Minibinder mutations against a Bacillaceae DUF2487 family protein

A tryptophan on a strand marked the binding site on this target, a DUF2487 family protein from Bacillaceae, or possibly one domain of it. The strand led into a proline-containing loop, with helices on either side. The binder was a helical miniprotein of 65 residues. All structures and binding outcomes here were computational estimates, and none was measured.

Target sequence: MKWIYNDIDQYVQAKEYIDTAVMALVPFAFDDDESLKKYAFQSEAMYILMSQIEKQYKGRVLLLPVYHYPKQNTLESETERLNNMIDQMHEQQPFQHTLLFTFDNKWRKQQRHLNAELIWLPAPTEGDLNQVETQQILQSQANELQTLIQDQWQS

Starting binder: SRRRRARAQLLYLLRLYRSVREIIRRNGEKSEAYREFLSNVLSEIVEFVRDNGDPELFRLYEEYI

Predicted starting complex, target first:
């Protein structure tokens, strides 16, 4: 289920079956044109992957709004902000699993401080989402990601 | 366990590496997009294994590469 009105209406009626919250962590930066293009591409790529996870696991997964953060901020400060939000969410809906997805491997040092499980993925090469190469890379990432997510559910 | 999660993460990267290498083999070796991604994934695998320092992860890396 996605964070859109019609899906949330269904979620409210099926809360007991939706045990997993999923959220993407996506930086943004205005430092230069290359950074703008890079992070815009990564945002779209991440949304494609998250949409495939949600579609695969509709009966179990709520896809939350993307967490956007300025690239310049420290990950320690973003961890604190994330934990405050996750704690508030868990007060109302204590999901058995909260999964955070990122292309930035620097988040791995935050894993022990996060009130959620972190899943890090290699960023796809910047390109055109309509190109066969880009689509095949994303499909490979989505295919291999299923095993990694299932391992988190068995922990 | 932290070791189990690290192993699962490394297996994901290793399987992804193999998958993209197979795409390159089947589709010809002309696309820079696949080669750049494969190089990036390999670099991240090497960094991950090095940063963890776990001999089990190093043996797993050697098995797949």
């Amino acid at each position: 289920m996605k964070w859109i009105y019609n899906d949330i209406d269904q979620y409210v009626q099926a809360k007991e079956y939706i045990d997993t919250a999923v959220m993407a962590l996506v930086p943004f930066a205005f430092d230069d044109d290359e950074s703008l293009k890079k992070y815009a591409f990564q945002s779209e790529a991440m949304y494609i992957l998250m949409s495939q996870i949600e579609k695969q696991y509709k009966g179990r997964v709520l896809l939350l709004p993307v967490y956007h953060y300025p690239k310049q901020n420290t990950l320690e400060s973003e961890t604190e902000r994330l934990n405050n939000m996750i704690d508030q969410m868990h007060e109302q809906q204590p999901f058995q699993h909260t999964l955070l997805f990122t292309f930035d491997n620097k988040w791995r040092k935050q894993q022990r401080h996060l009130n959620a499980e972190l899943i890090w993925l290699p960023a796809p090469t910047e390109g055109d989402l309509n190109q066969v190469e880009t689509q095949q890379i994303l499909q490979s990432q989505a295919n291999e990601l299923q095993t990694l997510i299932q391992d988190q559910w068995q922990s | 366990s932290r070791r189990r999660r690290a192993r699962a993460q490394l297996l994901y990267l290793l399987r992804l590496y193999r998958s993209v290498r197979e795409i390159i083999r089947r589709n010809g070796e002309k696309s820079e997009a696949y080669r750049e991604f494969l190089s990036n994934v390999l670099s991240e695998i090497v960094e991950f294994v090095r940063d963890n320092g776990d001999p089990e992860l190093f043996r797993l890396y050697e098995e797949y590469i």

Below, residues numbered above 100 belong to the target, including that tryptophan, W120, and all others belong to the binder. Binder helix 1 lay along the strand and the target helix bearing E144 and L148, while helix 2 crossed the P122–T125 loop. Each step mutated the running best, initially the starting binder, and was compared with it.

The first step combined R15Q and F37W. R15 had rested against E144, and F37 had packed on P122, A123, P124, I137 and Q141, its backbone hydrogen bonding to T125. With these mutations, predicted binding weakened sharply, and they were dropped. Q15 only grazed E144, while W37 traded the T125 bond for one to the A123 backbone and left Q141. The larger ring may have fitted poorly, though R15Q could have shared the blame.

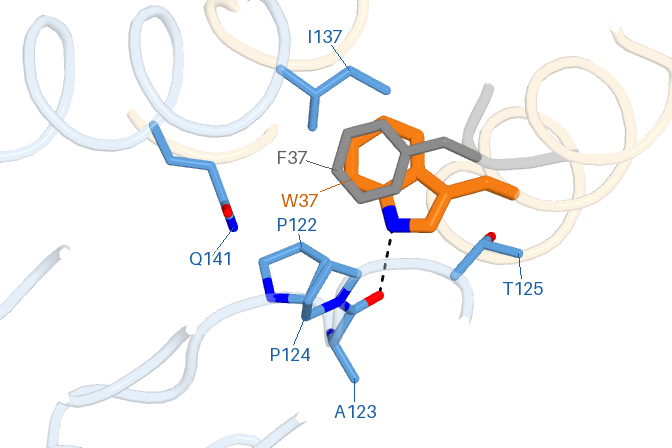
F37W beside P122–T125, I137 and Q141, with the old side chain gray, the new one orange and target residues blue. Throughout, dashed lines are the polar contacts of just the one model drawn; the discussion ignores those that don't recur across predictions.

Next came A33I and I45A, both on helix 2. A33 had only brushed T125, E133 and I137, and I45 had no steady target contact. For this pair, predicted binding went up, making it the running best. I33 packed on T125 and E133 and made a backbone hydrogen bond to T125. The larger branched side chain plausibly filled space beside the loop, although A45, still without contact, may have helped indirectly.

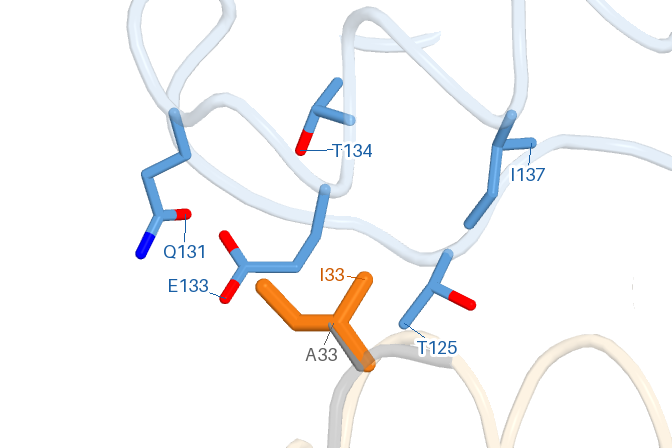
A33I with T125, E133 and I137.

Q9K and Y12I followed on helix 1. Q9 had packed on W120 and hydrogen bonded to its backbone, and Y12 had lain against L121, P122, E144, L145 and L148. With both in place, modelled binding fell steeply, and neither was kept. K9 turned to Q111, the L118 backbone and a salt bridge with E117, while I12 reached only E144 and L148. The new polar contacts apparently could not replace the lost packing and strand bond.

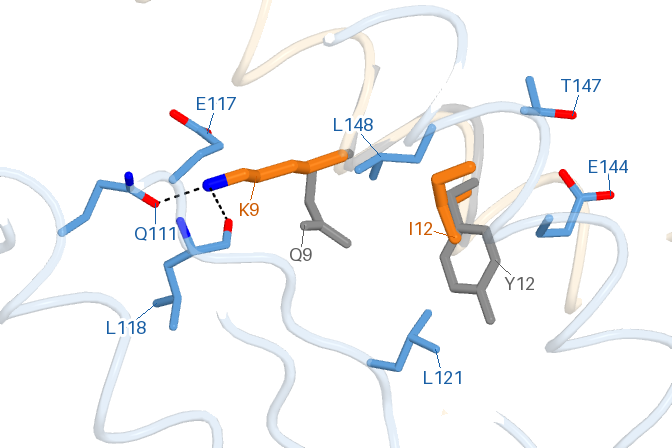
Y12I and Q9K with Q111, E117, L118, L121, E144 and L148.

The fourth step made N27Q, Y34E, F37Y and E47A. Y34 had packed on E133, Q136 and I137 and hydrogen bonded to Q136, F37 had sat against the loop, and N27 and E47 had grazed Q136 and N105, respectively. The variant's predicted affinity decreased greatly, and it was discarded. Q27 bonded to Q136, E34 lost it, and A47 made no steady contact. Y37 bonded to Q141 but left P122 and A123. Its hydroxyl may have shifted the ring, and E34 brought a negative charge beside E133.

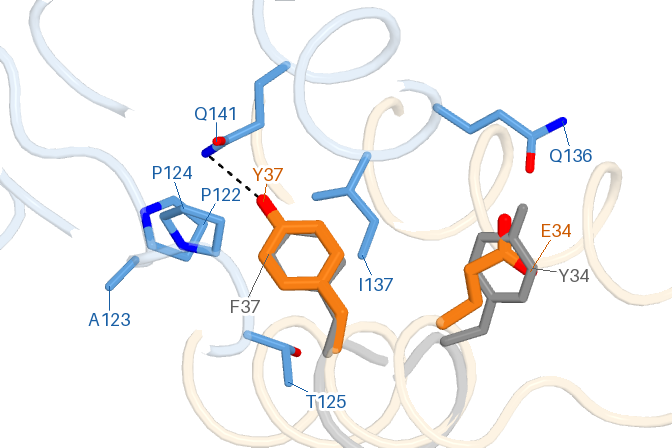
F37Y and Y34E with P122–T125, Q136, I137 and Q141.

E36D and G53D were then tried. E36 had packed on T125, while G53 sat in a loop without steady contact. With these mutations, computed binding held steady, and the running best stayed. The shorter D36 scarcely reached T125 and D53 engaged nothing, suggesting that the packing at 36 mattered little.

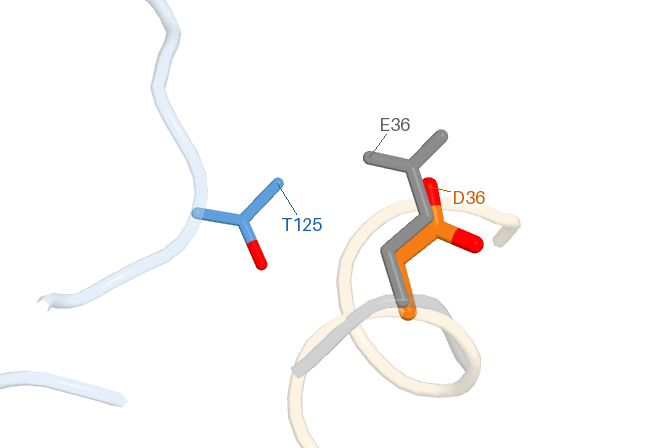
E36D beside T125.

The sixth step paired L13I with S31L. L13 had packed on W120 and P122, and S31 on E133. Here predicted binding went down a long way, and the pair was dropped. L31 still met E133, but I13 lost P122, as did F37, and the I33 bond to T125 disappeared. Branching closer to the backbone at 13 may have unsettled the fit along the loop.

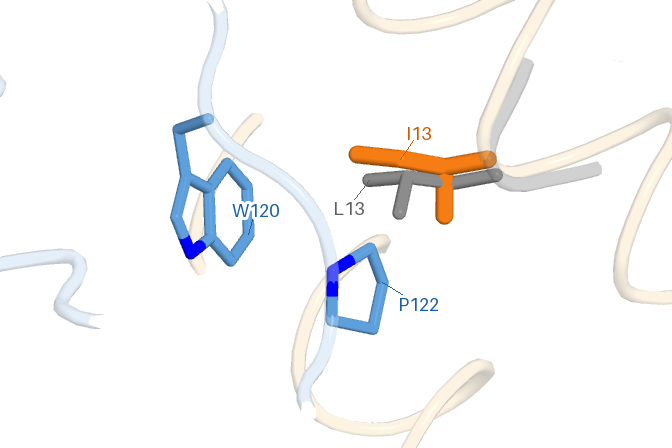
L13I with W120 and P122.

Q9N and I23V each shortened a side chain, one that had bonded to the W120 backbone and one that had packed on Q136. With them in place, modelled binding fell, and they were not retained. V23 kept its contact, but N9 merely brushed L148, and Y34 lost its bond to Q136. Asparagine was probably too short to reach the strand.

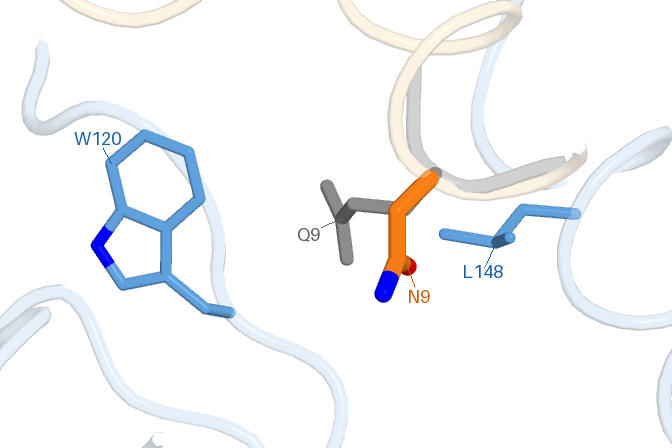
Q9N with W120 and L148.

The next step made R5S, Y12R, I33H and E44M. R5 had formed a salt bridge with E117, Y12 had lain among the target's leucines, I33 had packed on T125 and E133, and E44 had met W120 and hydrogen bonded to N105. Predicted affinity decreased sharply, and the set was dropped. S5 bonded to E117 and Q152, H33 lost E133, and M44 spread over W120–P122. R12 bonded to the W120 backbone and touched E144 but left the leucines, probably a poor setting for a charge.

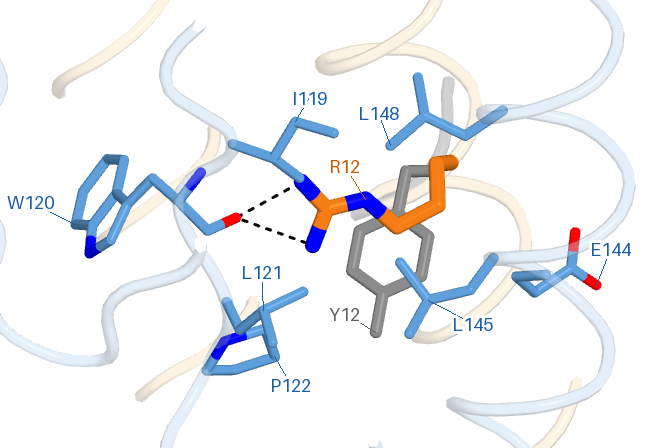
Y12R with W120–P122, E144, L145 and L148.

Y12W, I23L, F37L and D51S came next. They replaced the rings lying against L121 and the loop, the isoleucine on Q136, and an aspartate without steady contact. With these mutations, predicted binding weakened greatly, and none was kept. The complex could not be modelled with confidence, so no new contacts could be read. Resizing both rings at once was a possible cause.

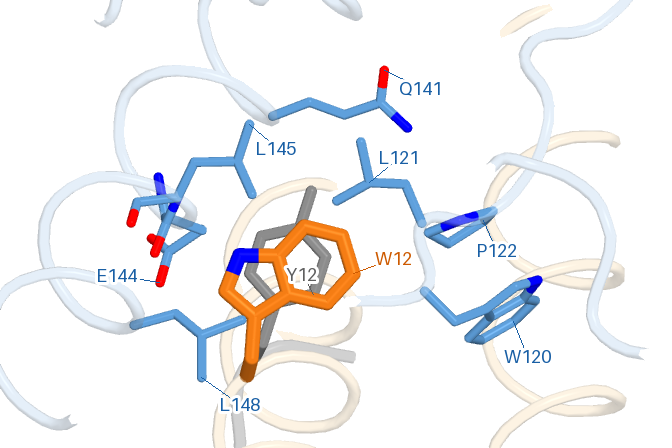
Y12W with L121, P122, E144, L145 and L148.

The tenth step made R4H, L16Q, F37E and V41M. R4 had formed a salt bridge with D151, L16 had packed on S140 and Q141, and F37 and V41 had shared P122. Computed binding went far down, and the variant was discarded. The binder took a different pose, with E37 pairing with R108, M41 on R108 and W120, Q16 bonded to the L118 backbone, and H4 disengaged. Polar replacements at 16 and 37 likely removed packing that had held the original orientation.

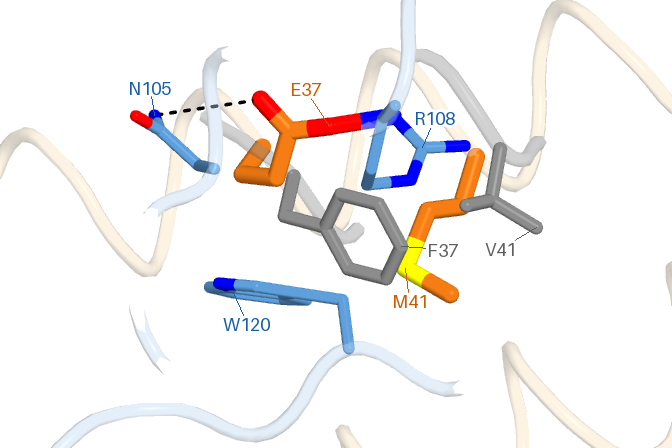
F37E and V41M with N105, R108 and W120, the old binder laid onto the new pose.

N27F and E44H then replaced a residue that had grazed Q136 and one that had met N105 and W120. With both in place, predicted binding stayed level, leaving the running best unchanged. F27 found no steady partner. H44 lost N105 but bonded to W120 and packed on it and P122, while Q9 shifted its bond to the L118 backbone. Gains and losses may have balanced.

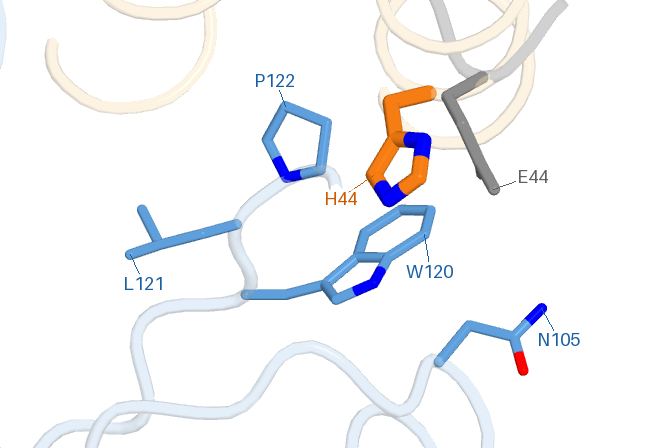
E44H with N105, W120 and P122.

E44H was also paired with I23L, again altering the contact with N105 and W120, along with the packing on Q136. Predicted affinity was maintained, and the pair was not adopted. L23 still met Q136, and H44 packed on W120 and P122. The N105 bond again appeared dispensable.

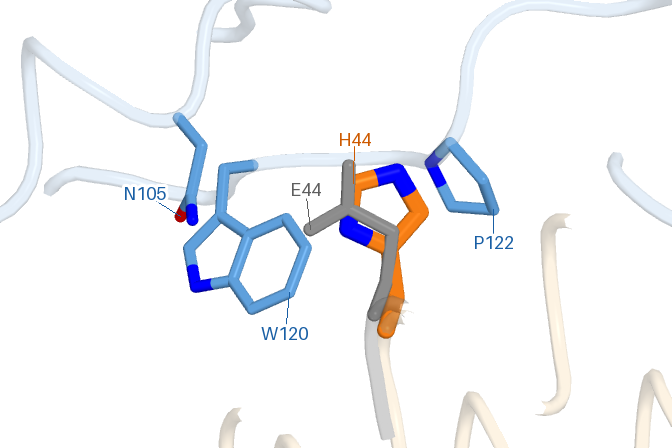
E44H beside N105, W120 and P122.

The following step made I33M, E36L, E44F and D51L. I33 and E36 had shared T125, E44 had lain on W120, and D51 had been unengaged. With these mutations, modelled binding weakened, and they were dropped. M33 added T134 and I137, L36 kept T125, F44 covered W120–P122, and L51 brushed R108. L13 lost W120 and I23 lost Q136, but the contacts did not clearly explain the decline.

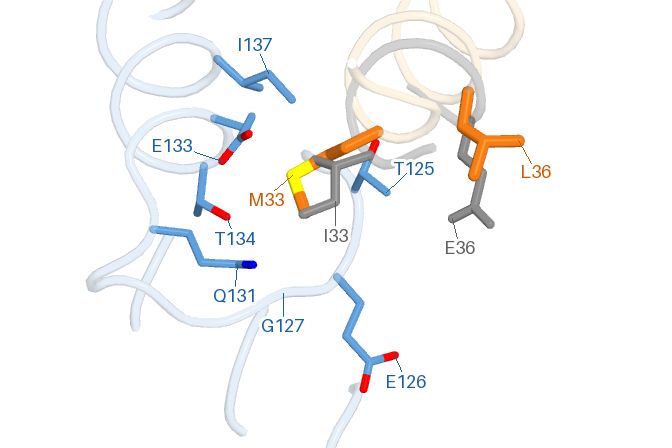
I33M and E36L with T125, E133, T134 and I137.

R4F and E47S removed the salt bridge to D151 and a faint contact with N105. Predicted binding stayed put, as did the running best. F4 packed on D151 and S155, S47 grazed R108, and R15 gained a salt bridge with E144. These contacts may have compensated for the lost charge pair.

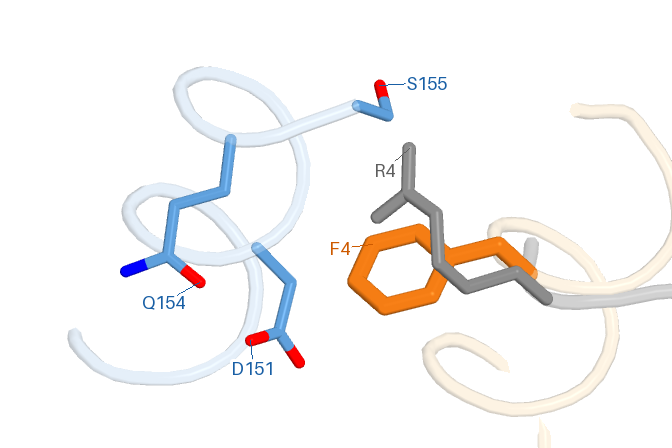
R4F with D151, Q154 and S155.

Y12F, Y34L, E44H and L57F were tried together. Y12 had lain between L121 and the target helix, Y34 on E133, Q136 and I137, and E44 on N105 and W120, while L57 on helix 3 had no steady contact. With these in place, predicted binding rose, and the variant became the running best. F12 kept L121, E144, L145 and L148, L34 kept E133 and I137, H44 kept W120, and F57 remained unengaged. Shedding hydroxyls beside nonpolar surfaces may have lowered the cost of displacing water, but no mutation could be credited alone.

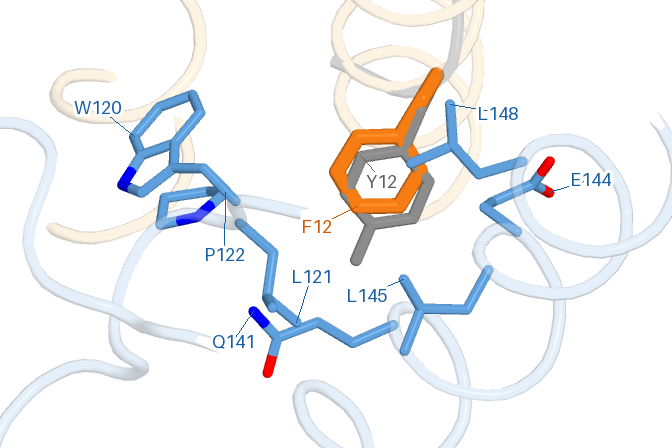
Y12F with L121, E144, L145 and L148.

L16E and V41A followed. L16 had packed on P122, S140 and Q141, and V41 now barely reached P122. Predicted affinity decreased steeply, and both were dropped. E16 bonded to S140 and the Q141 backbone but lost P122, A41 made no steady contact, and F37 left Q141. As with glutamine earlier, a polar group seemed a poor substitute for this leucine.

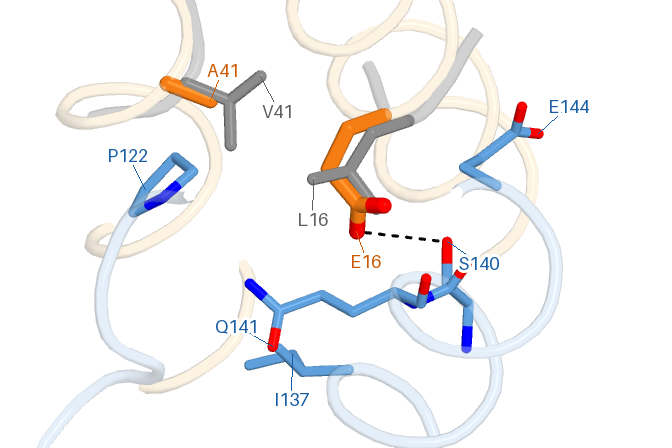
L16E and V41A with P122, S140, Q141 and E144.

The next step made R2Q, F12V, L13I and S19R. R2 had sat near the like-charged R112, F12 among the leucines, and L13 on W120 and P122, while S19 had bonded to S140. With these mutations, computed binding weakened, and the running best stayed. Q2 removed the like-charge pairing and R19 formed a salt bridge with E144, but V12 retained only L148, I13 again lost P122, and R4 lost D151. Reduced packing probably outweighed the more favorable charges.

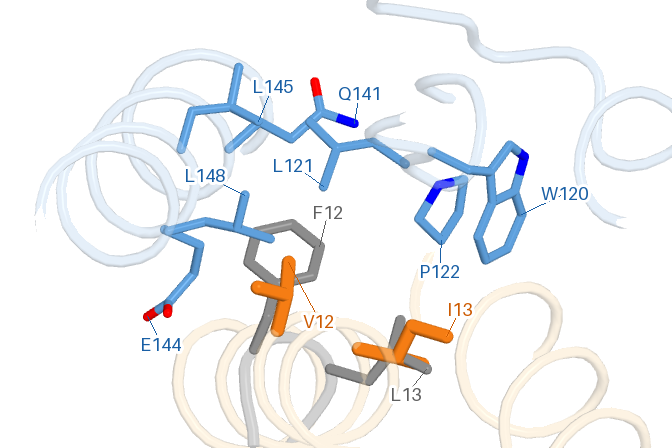
F12V and L13I with W120–P122, E144, L145 and L148.

R2K, R15E, I33W and F48W changed residues that had lain by R112, E144, T125 and R108, respectively. Predicted binding went down heavily, and none was kept. K2 made no steady contact, W48 stayed on R108, and E15 set a like charge against E144. W33 packed on E126, E133, T134 and I137, but both 33 and 37 lost their backbone bonds to T125. Charge repulsion and crowding at the loop were both plausible causes.

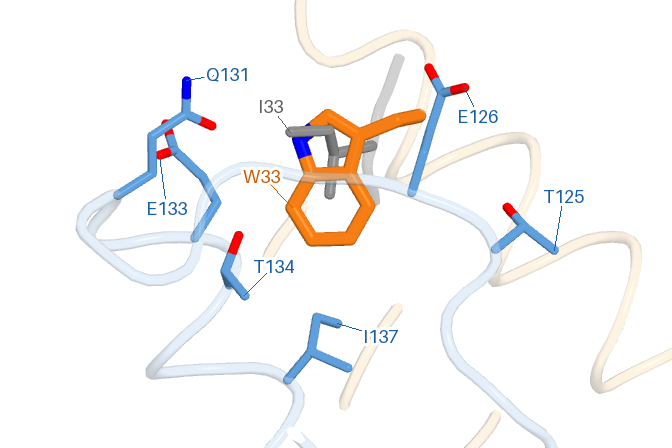
I33W with T125, E126, E133, T134 and I137.

The best design overall came from the fifteenth step and carried Y12F, A33I, Y34L, E44H, I45A and L57F. Its interface was modelled with confidence, and its predicted binding was far stronger than the starting binder's.

Final binder: SRRRRARAQLLFLLRLYRSVREIIRRNGEKSEILREFLSNVLSHAVEFVRDNGDPEFFRLYEEYI

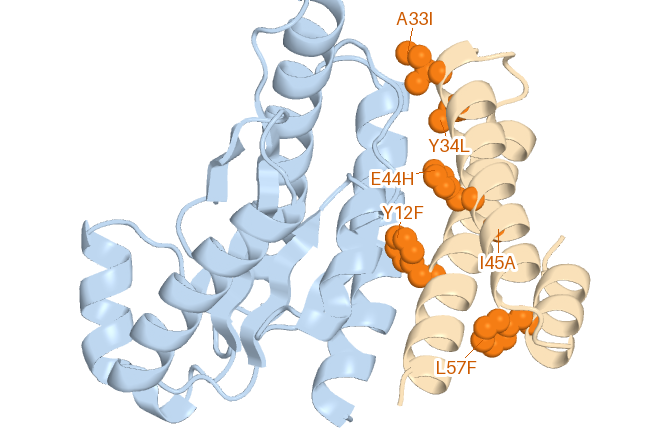
The final complex, with the target pale blue, the binder pale orange and side chains that differ from the start shown as orange spheres.

Since every step changed several residues, preferences at single positions remained inferences. The predictions favored an interface carried by nonpolar side chains of the right shape: phenylalanine at 12 among L121, L145 and L148, phenylalanine at 37 between the loop and I137, and leucines at 13 and 16 around P122. Isoleucine at 33 and leucine at 34 suited the region around T125, E133 and I137. The favored polar contacts were glutamine at 9 reaching the strand backbone, arginine at 15 beside E144, and backbone bonds from 33 and 37 to T125. Positions 4, 23, 36 and 44 tolerated some change.

The predictions argued against small, charged or oversized residues at 12, any tested replacement of F37, isoleucine at 13, polar side chains at 16, tryptophan at 33, and acids facing E133 or E144. New hydrogen bonds and salt bridges generally did not make up for lost central packing.